# Tuning a minibinder against an acetolactate synthase small subunit

The target comes from the acetolactate synthase small subunit of *Gelidibacter algens*: MKNKFFTLEILVENKLWVLSKIIEVFQIKRINLISLYKSNLVLGKKSNLIIELYSNSLCLVNIIECLKRIENVNSIIILPERNIVKIIVALFKIRTSLQMNNSIINDVVLQFQARILESTQDYTIILLADTNDKINLLYEILEPHEILEFSRSSNVLMSTI

The starting design is a 63-residue minibinder: MKKLTPEERTKLVLEEFTLIEEAAEENGYDSWGIDYNLDWEDSDEEFVERLKKATREAIEELQ

The two are predicted to dock like this:
């Protein structure tokens, strides 16, 4: 059976023991957890969890059945990839070049809708907030032009439904 | 390092998640996230190292 990435949206009451029970299910079922995002809802009484995991469809059904039995787990939804907004914030520090600077910077700003945060004679700092694929593509474009530093956030996720 | 049981690994994960949540509260955030890439088959040393690294990165994003 083929492994793939799945994303679950789980609505829970905001209590530490609920999160404890959820992690226990992953441990007992030996399901690896890729990422977890927790957002507080309505004065912190409930939380929305977005969990990315790597498994197969049979294991997914099994873990969902176990999670549903946990007290104070209110709902579980399998999120299709199209219903997830997933953004990374990245900063690229590149060496400033008199001959290339305006051409590369203009192309990057137009193609990626990136932003110049700072530009000096020595370096230029470019901000991009976009999908992982777009961050990686910009990295590849900038790599021949000497990337001095690269920094990125973890993913920021939100359900569109 | 002494060998970790599965239950001890789970406790460590929860302890680190609690630290992230406390940091979020202290800095006024309503949300937090972690890119952990947890693997139960890691050695104890790798498990702890990756957990601590992912936690540190998650907390740095809140500051």
């Amino acid at each position: 059976m083929k492994n793939k990435f799945f994303t679950l949206e789980i609505l829970v009451e905001n209590k530490l023991w609920v999160l404890s029970k959820i992690i226990e299910v992953f441990q007992i079922k030996r399901i690896n957890l890729i990422s977890l995002y927790k957002s507080n809802l309505v004065l912190g009484k409930k939380s929305n969890l977005i969990i990315e995991l790597y498994s197969n469809s049979l294991c997914l059904v099994n873990i969902i059945e176990c999670l549903k039995r946990i007290e104070n787990v209110n709902s579980i939804i399998i999120l299709p990839e199209r219903n997830i907004v997933k953004i990374i914030v990245a900063l690229f520090k590149i060496r400033t070049s008199l001959q290339m600077n305006n051409s590369i910077i203009n192309d990057v700003v137009l193609q990626f809708q990136a932003r110049i945060l700072e530009s000096t004679q020595d370096y230029t700092i470019i901000l991009l907030a976009d999908t992982n694929d777009k961050i990686n593509l910009l990295y590849e474009i900038l790599e021949p032009h000497e990337i001095l530093e690269f920094s990125r956030s973890s993913n920021v996720l939100m359900s569109t439904i | 390092m002494k060998k970790l049981t599965p239950e001890e690994r789970t406790k460590l994960v929860l302890e680190e998640f609690t630290l992230i949540e406390e940091a979020a509260e202290e800095n006024g955030y309503d949300s937090w996230g972690i890119d952990y890439n947890l693997d139960w088959e890691d050695s104890d040393e790798e498990f702890v190292e990756r957990l601590k690294k992912a936690t540190r990165e998650a907390i740095e994003e809140l500051q």

The site combines a target helix, bearing L19, S20, I23 and Q27, with a neighboring strand that runs from I34 to N40. The binder lays its first helix against the target helix, while its strand and the following loop form backbone hydrogen bonds along the target strand.

All structures and binding effects described here are computed predictions rather than measurements. Each round mutates the running best, initially the starting design.

## 1. What does D35H + E61S do?

D35H + E61S is predicted to be neutral and is not kept. On the binder's strand, D35 rests against target S154 and hydrogen-bonds to the backbone of target N155, whereas histidine only grazes the target. Position 61, in the binder's second helix, makes marginal contact either way. The aspartate's hydrogen bond appears dispensable.

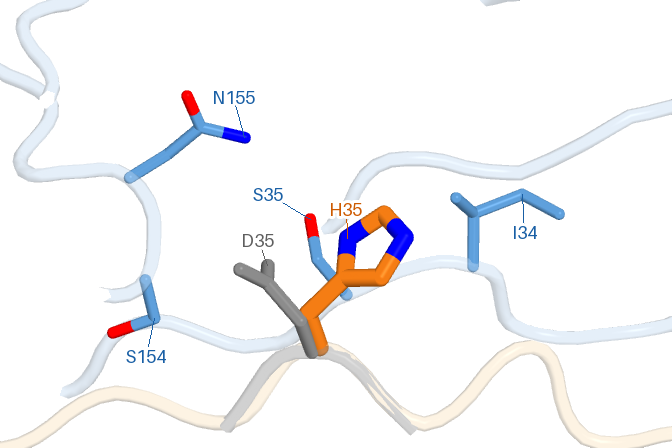
D35H is shown with the old side chain in gray, the new one in orange, and target I34, S35, S154 and N155 in blue. These views use one predicted model apiece and draw its polar contacts as dashes; the text follows the consensus of the predictions, so the two can differ.

## 2. How does W40Y fare?

W40Y is predicted to bind more weakly, so tryptophan stays. From the binder's loop, W40 lies against target F26, Q27 and R30 and hydrogen-bonds to the target backbone at F26 and I31. Tyrosine contacts target R30 and N32 but loses those bonds, and the salt bridge from binder E41 to target R30 disappears too. The larger indole and its NH probably suit this spot better than a phenol.

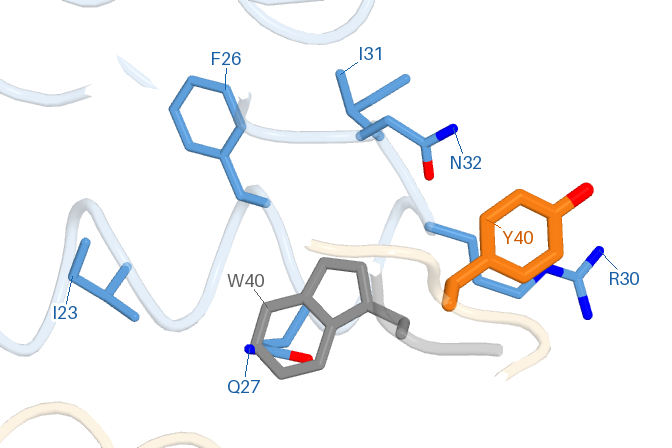
W40Y is shown beside target I23, F26, Q27, R30, I31 and N32.

## 3. What happens with W32D + W40Y?

W32D + W40Y is predicted to be strongly deleterious and is discarded. No reliable binding arrangement emerges. Binder W32, on the strand, had covered target L36 and K38, a surface that a short, charged aspartate would plausibly fit poorly. Its effect is not isolated from that of W40Y, however.

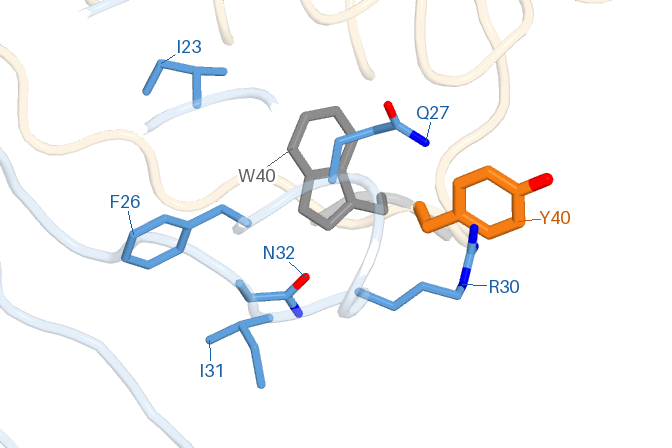
W40Y is laid onto the earlier pose, near target I23, F26, Q27, R30, I31 and N32.

## 4. Where does T10D + W32Y land?

T10D + W32Y is far inferior by the score and is dropped, with its placement left uncertain. In the binder's first helix, T10 had touched target I23 and E24, so aspartate could put negative charge beside both a hydrophobic residue and another acid. Tyrosine also shrinks the ring at binder position 32. Either mutation could be responsible.

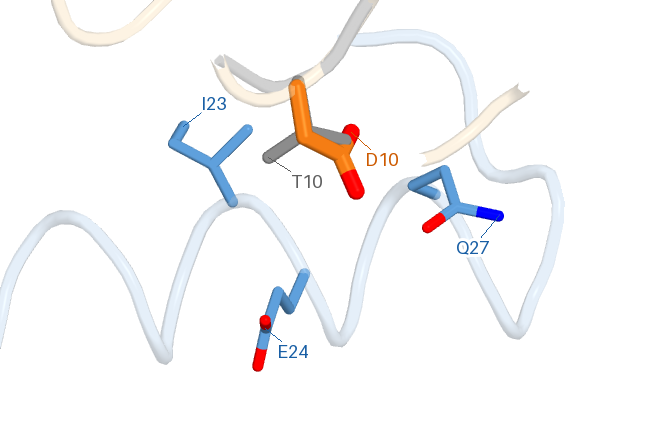
T10D is laid onto the earlier pose, near target I23, E24 and Q27.

## 5. What follows from E7A + L14S?

With E7A + L14S the modelled interaction gets much weaker, and neither mutation is kept. Both sit in the binder's first helix, where L14 had contacted target L19 and S20 and E7 had no consistent partner. Lost hydrophobic contact is a tempting explanation, but the variant has no dependable pose, and the pair cannot show which mutation matters.

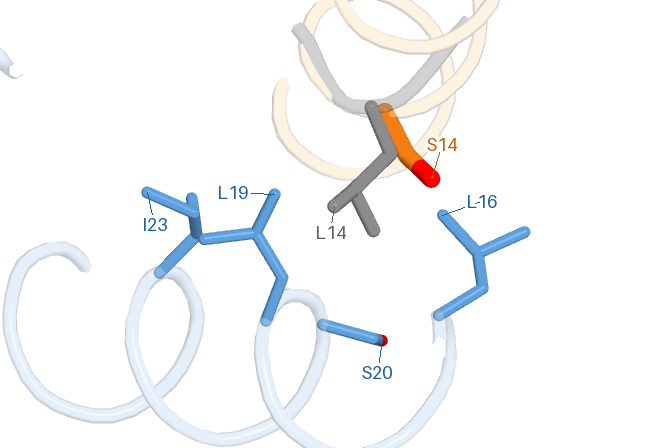
L14S is laid onto the earlier pose, near target L16, L19, S20 and I23.

## 6. What is the effect of E21D?

E21D underperforms badly in silico, leaving the starting design as the running best. E21, in the binder's first helix, forms a salt bridge with target K38. Aspartate keeps the charge but is one methylene shorter. That reach may matter in this particular background, though the variant's position is too uncertain to tell.

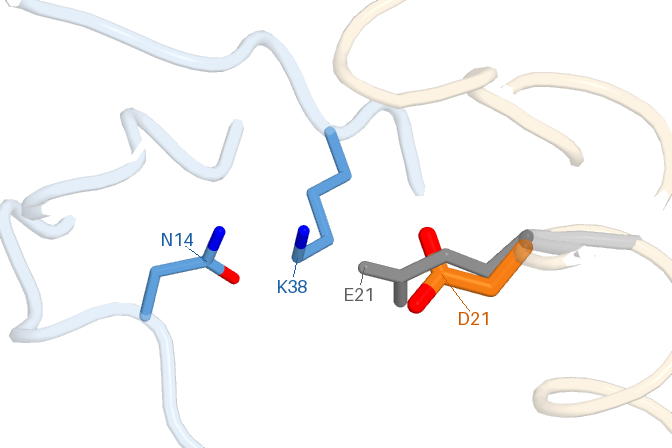
E21D is laid onto the earlier pose, near target N14 and K38.

## 7. How does T18S + G33W compare?

T18S + G33W is predicted to bind more tightly and becomes the running best. On the binder's strand, G33 hardly met the target, whereas tryptophan spreads across target S35, Y37, K86, N155 and L157. Binder L14 also gains contact with target I23, and binder F17 with target L36.

In the binder's helix, T18S merely gives up a faint contact with target L16. Surface buried by the new indole is the likelier source of the gain, although neither mutation is tested alone.

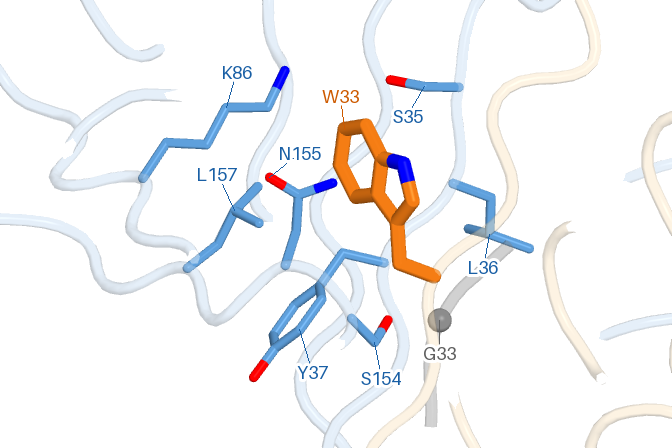
G33W is shown with target S35, L36, Y37, K86, S154, N155 and L157.

## 8. What comes of L38F + E61A?

L38F + E61A is predicted to be highly deleterious and is set aside without a trustworthy pose. In the binder's loop, L38 had met target L33 through both its side chain and a backbone hydrogen bond, while binder E61 had leaned on target S154. A rigid phenyl ring might disturb the loop's pairing, but that is an inference.

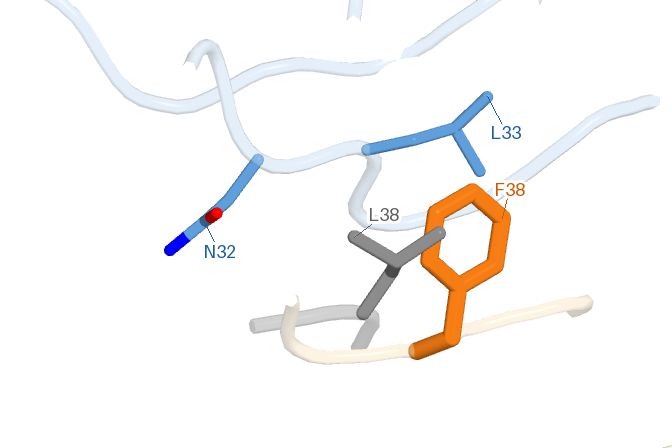
L38F is laid onto the earlier pose, near target N32 and L33.

## 9. What does E7A do alone?

E7A is predicted to bind far more weakly, so glutamate stays. Binder E7 only brushes target Q27, yet the variant cannot be placed with confidence. The contacts do not explain this. The result also means that round 5 cannot simply be blamed on L14S.

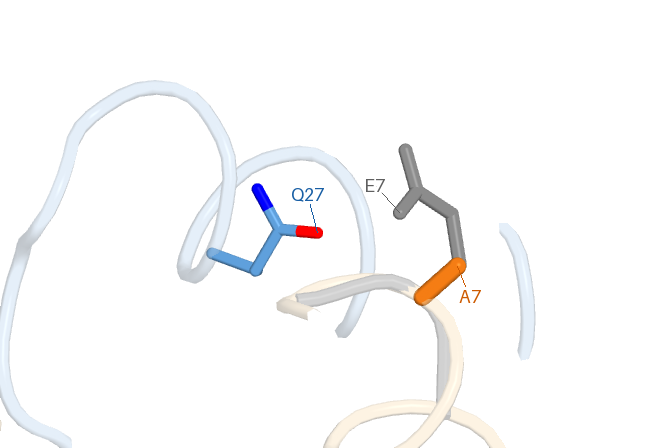
E7A is laid onto the earlier pose, near target Q27.

## 10. How does L14V + F17L perform?

L14V + F17L outperforms the running best in silico and replaces it. Valine keeps contact with target S20 and I23 while letting go of target L19. Leucine reaches target I23 and L36, as phenylalanine did, and binder V13 regains contact with target I23. Smaller hydrophobic side chains may let the helices settle together more comfortably.

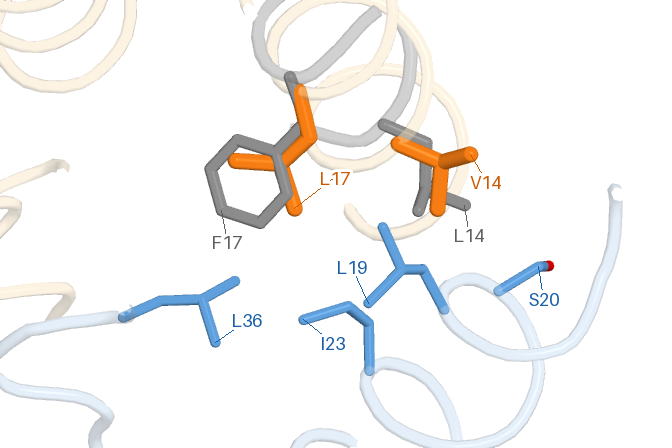
L14V + F17L is shown against target L19, S20, I23 and L36.

## 11. What about L17N + W32F?

The modelled interaction gets much weaker with L17N + W32F, which yields no credible arrangement and is not kept. Binder L17 had contacted target I23 and L36, and binder W32 had shared that same target leucine. A polar asparagine and a smaller ring could each erode this hydrophobic cluster.

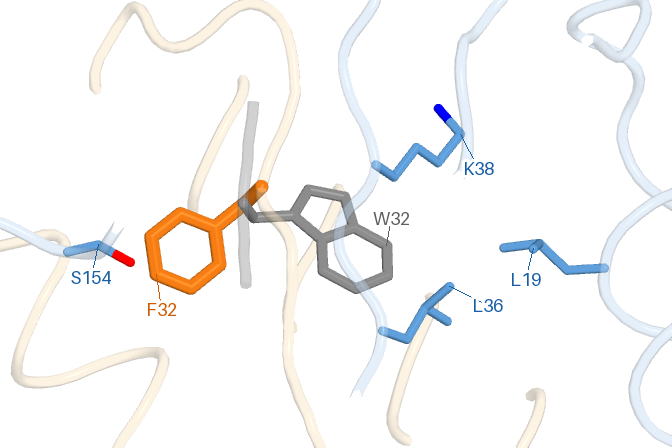
W32F is laid onto the earlier pose, near target L19, L36, K38 and S154.

## 12. What does Y36L + E61A change?

Y36L + E61A is predicted to be beneficial, and both mutations carry forward. Binder loop position 36 keeps its backbone hydrogen bond with target I34. Binder A61 still touches target S154, though it loses the glutamate's hydrogen bond. These contacts offer no clear reason for the gain, but the tolerance of E61A here points toward L38F as the problem in round 8.

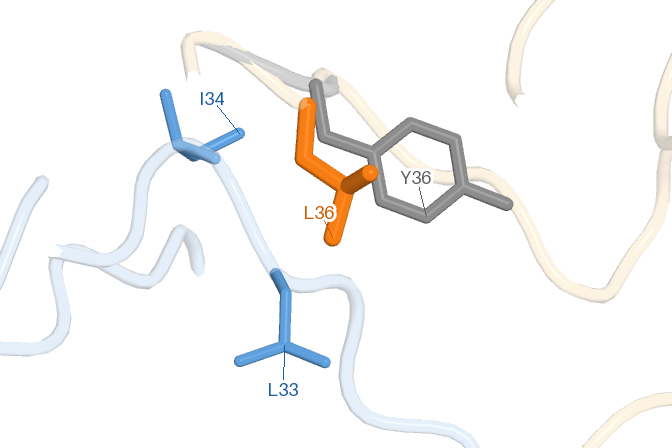
Y36L is shown beside target L33 and I34.

## 13. How does D35K turn out?

D35K is superior by the score and becomes the running best. Both the old and new residues only skim target I34 and S35, so no direct contact accounts for the result. Reversing a charge on this acidic binder may improve its broader electrostatics.

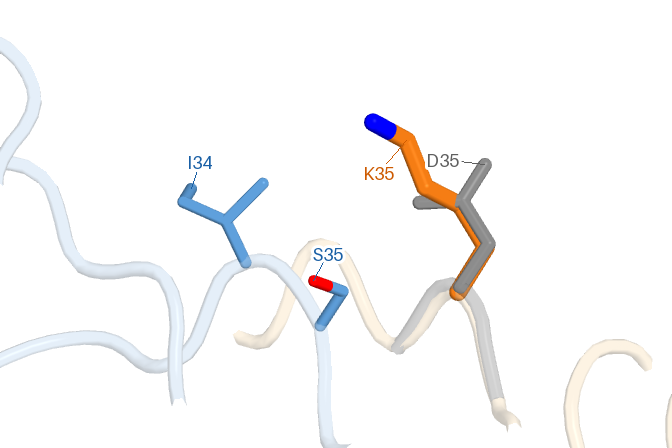
D35K is shown beside target I34 and S35.

## 14. What results from I34P + K35R?

I34P + K35R is predicted to bind much more weakly and is rejected. Binder I34 had engaged target L36 with both side chain and backbone. The variant adopts a different pose, with proline against target L19 and arginine lacking a stable partner. Proline has no backbone NH and fits poorly in strands, so disrupted pairing is the likely cause, though K35R may contribute.

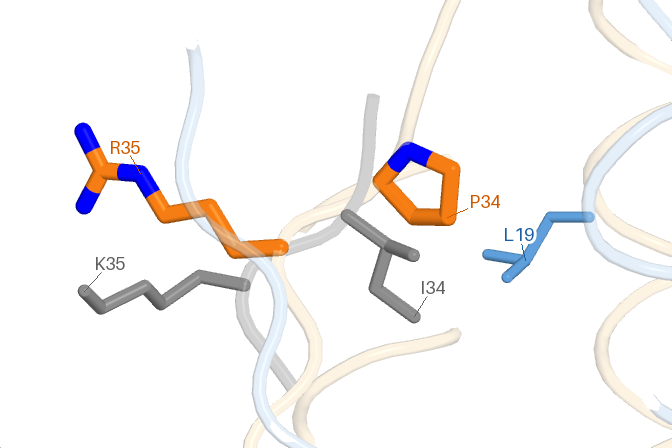
I34P + K35R is shown near target L19, with the old binder laid onto the new pose.

## 15. Where does E41Y leave the design?

E41Y performs about the same in silico and is not adopted. This binder loop position trades a salt bridge with target R30 for packing against the same residue. Aromatic rings can sit favorably against arginine, so one interaction may offset the other.

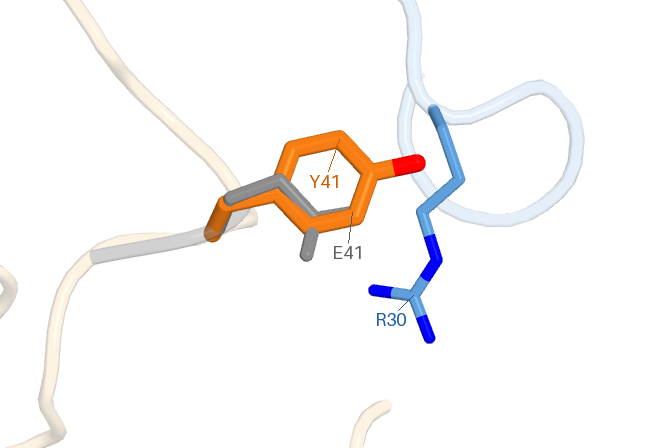
E41Y is shown next to target R30.

## 16. How does V14R + L38M fare?

V14R + L38M is predicted to be neutral, and the running best stands. Binder V14 contacts target L16, S20 and I23, of which arginine retains only S20. Methionine preserves the interactions with target L33 and adds a backbone hydrogen bond to target N32.

Elsewhere, binder W32 gains contact with target L19, binder D39 stops packing against target N32, and binder W40 loses its bond to target F26. The gains and losses may roughly cancel.

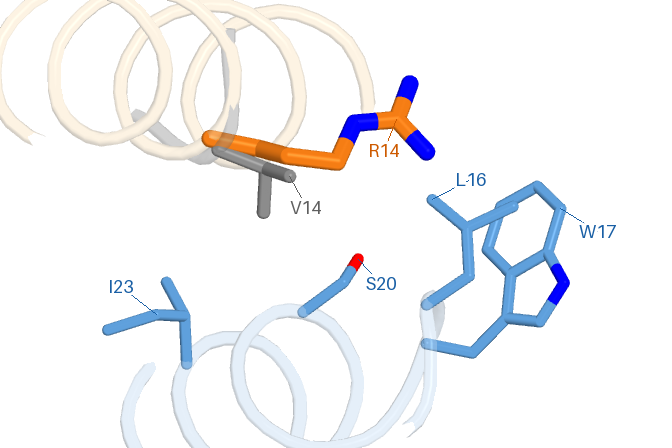
V14R is shown with target L16, W17, S20 and I23.

## 17. What happens with E21D + L38M?

E21D + L38M leaves the modelled interaction essentially unchanged and is not kept. Binder D21 maintains the salt bridge with target K38, and binder M38 holds on to target L33, while binder D39 again loses its packing against target N32. Aspartate can evidently reach, so its large penalty in round 6 seems to depend on the surrounding sequence.

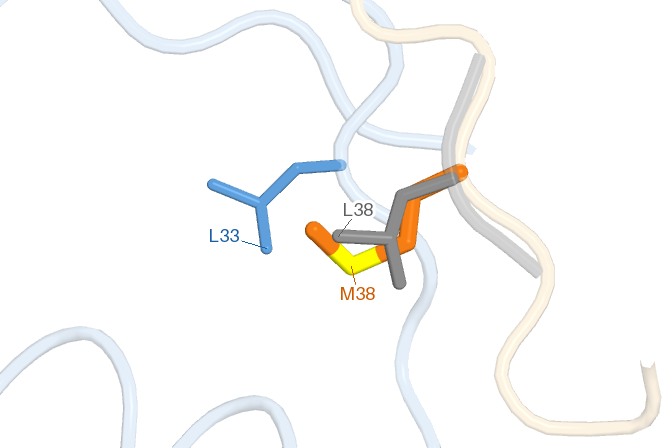
L38M is shown beside target L33.

## The resulting design

The overall best comes from round 13 and carries L14V + F17L + T18S + G33W + D35K + Y36L + E61A. It is far superior to the start by the score, and its interface is predicted with confidence.

Its sequence is: MKKLTPEERTKLVVEELSLIEEAAEENGYDSWWIKLNLDWEDSDEEFVERLKKATREAIEALQ

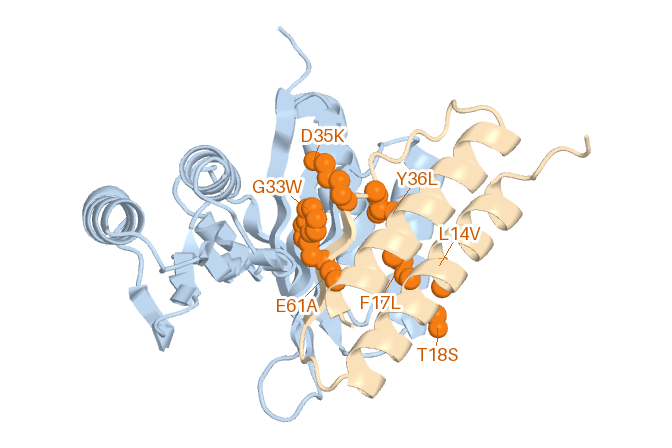
The final complex is shown with the target in pale blue, the binder in pale orange, and side chains that differ from the start as orange spheres.

## What this target wants from a binder

The predictions favor a binder that pairs with the target strand through the backbones of binder positions 30, 32, 34 and 36 to 38. Tryptophans supply broad packing along this stretch: W32 on target L36 and K38, W33 across the patch around target Y37 and L157, and W40 beside target F26, Q27 and R30, where it also hydrogen-bonds to the backbone.

On the binder's first helix, the predictions favor modest, mostly hydrophobic side chains, with T10, V13, V14 and L17 gathered around target I23. Binder E21 and E41 meet target K38 and R30 respectively, although tyrosine serves about as well at 41. Lysine is preferred to aspartate at binder position 35, and leucine or methionine fits at 38.

The binder mutations most clearly disfavored are W40Y and E7A, along with E21D in the starting background. Paired mutations also suggest avoiding proline in the strand, smaller replacements for W32, aspartate at 10, asparagine at 17 and phenylalanine at 38.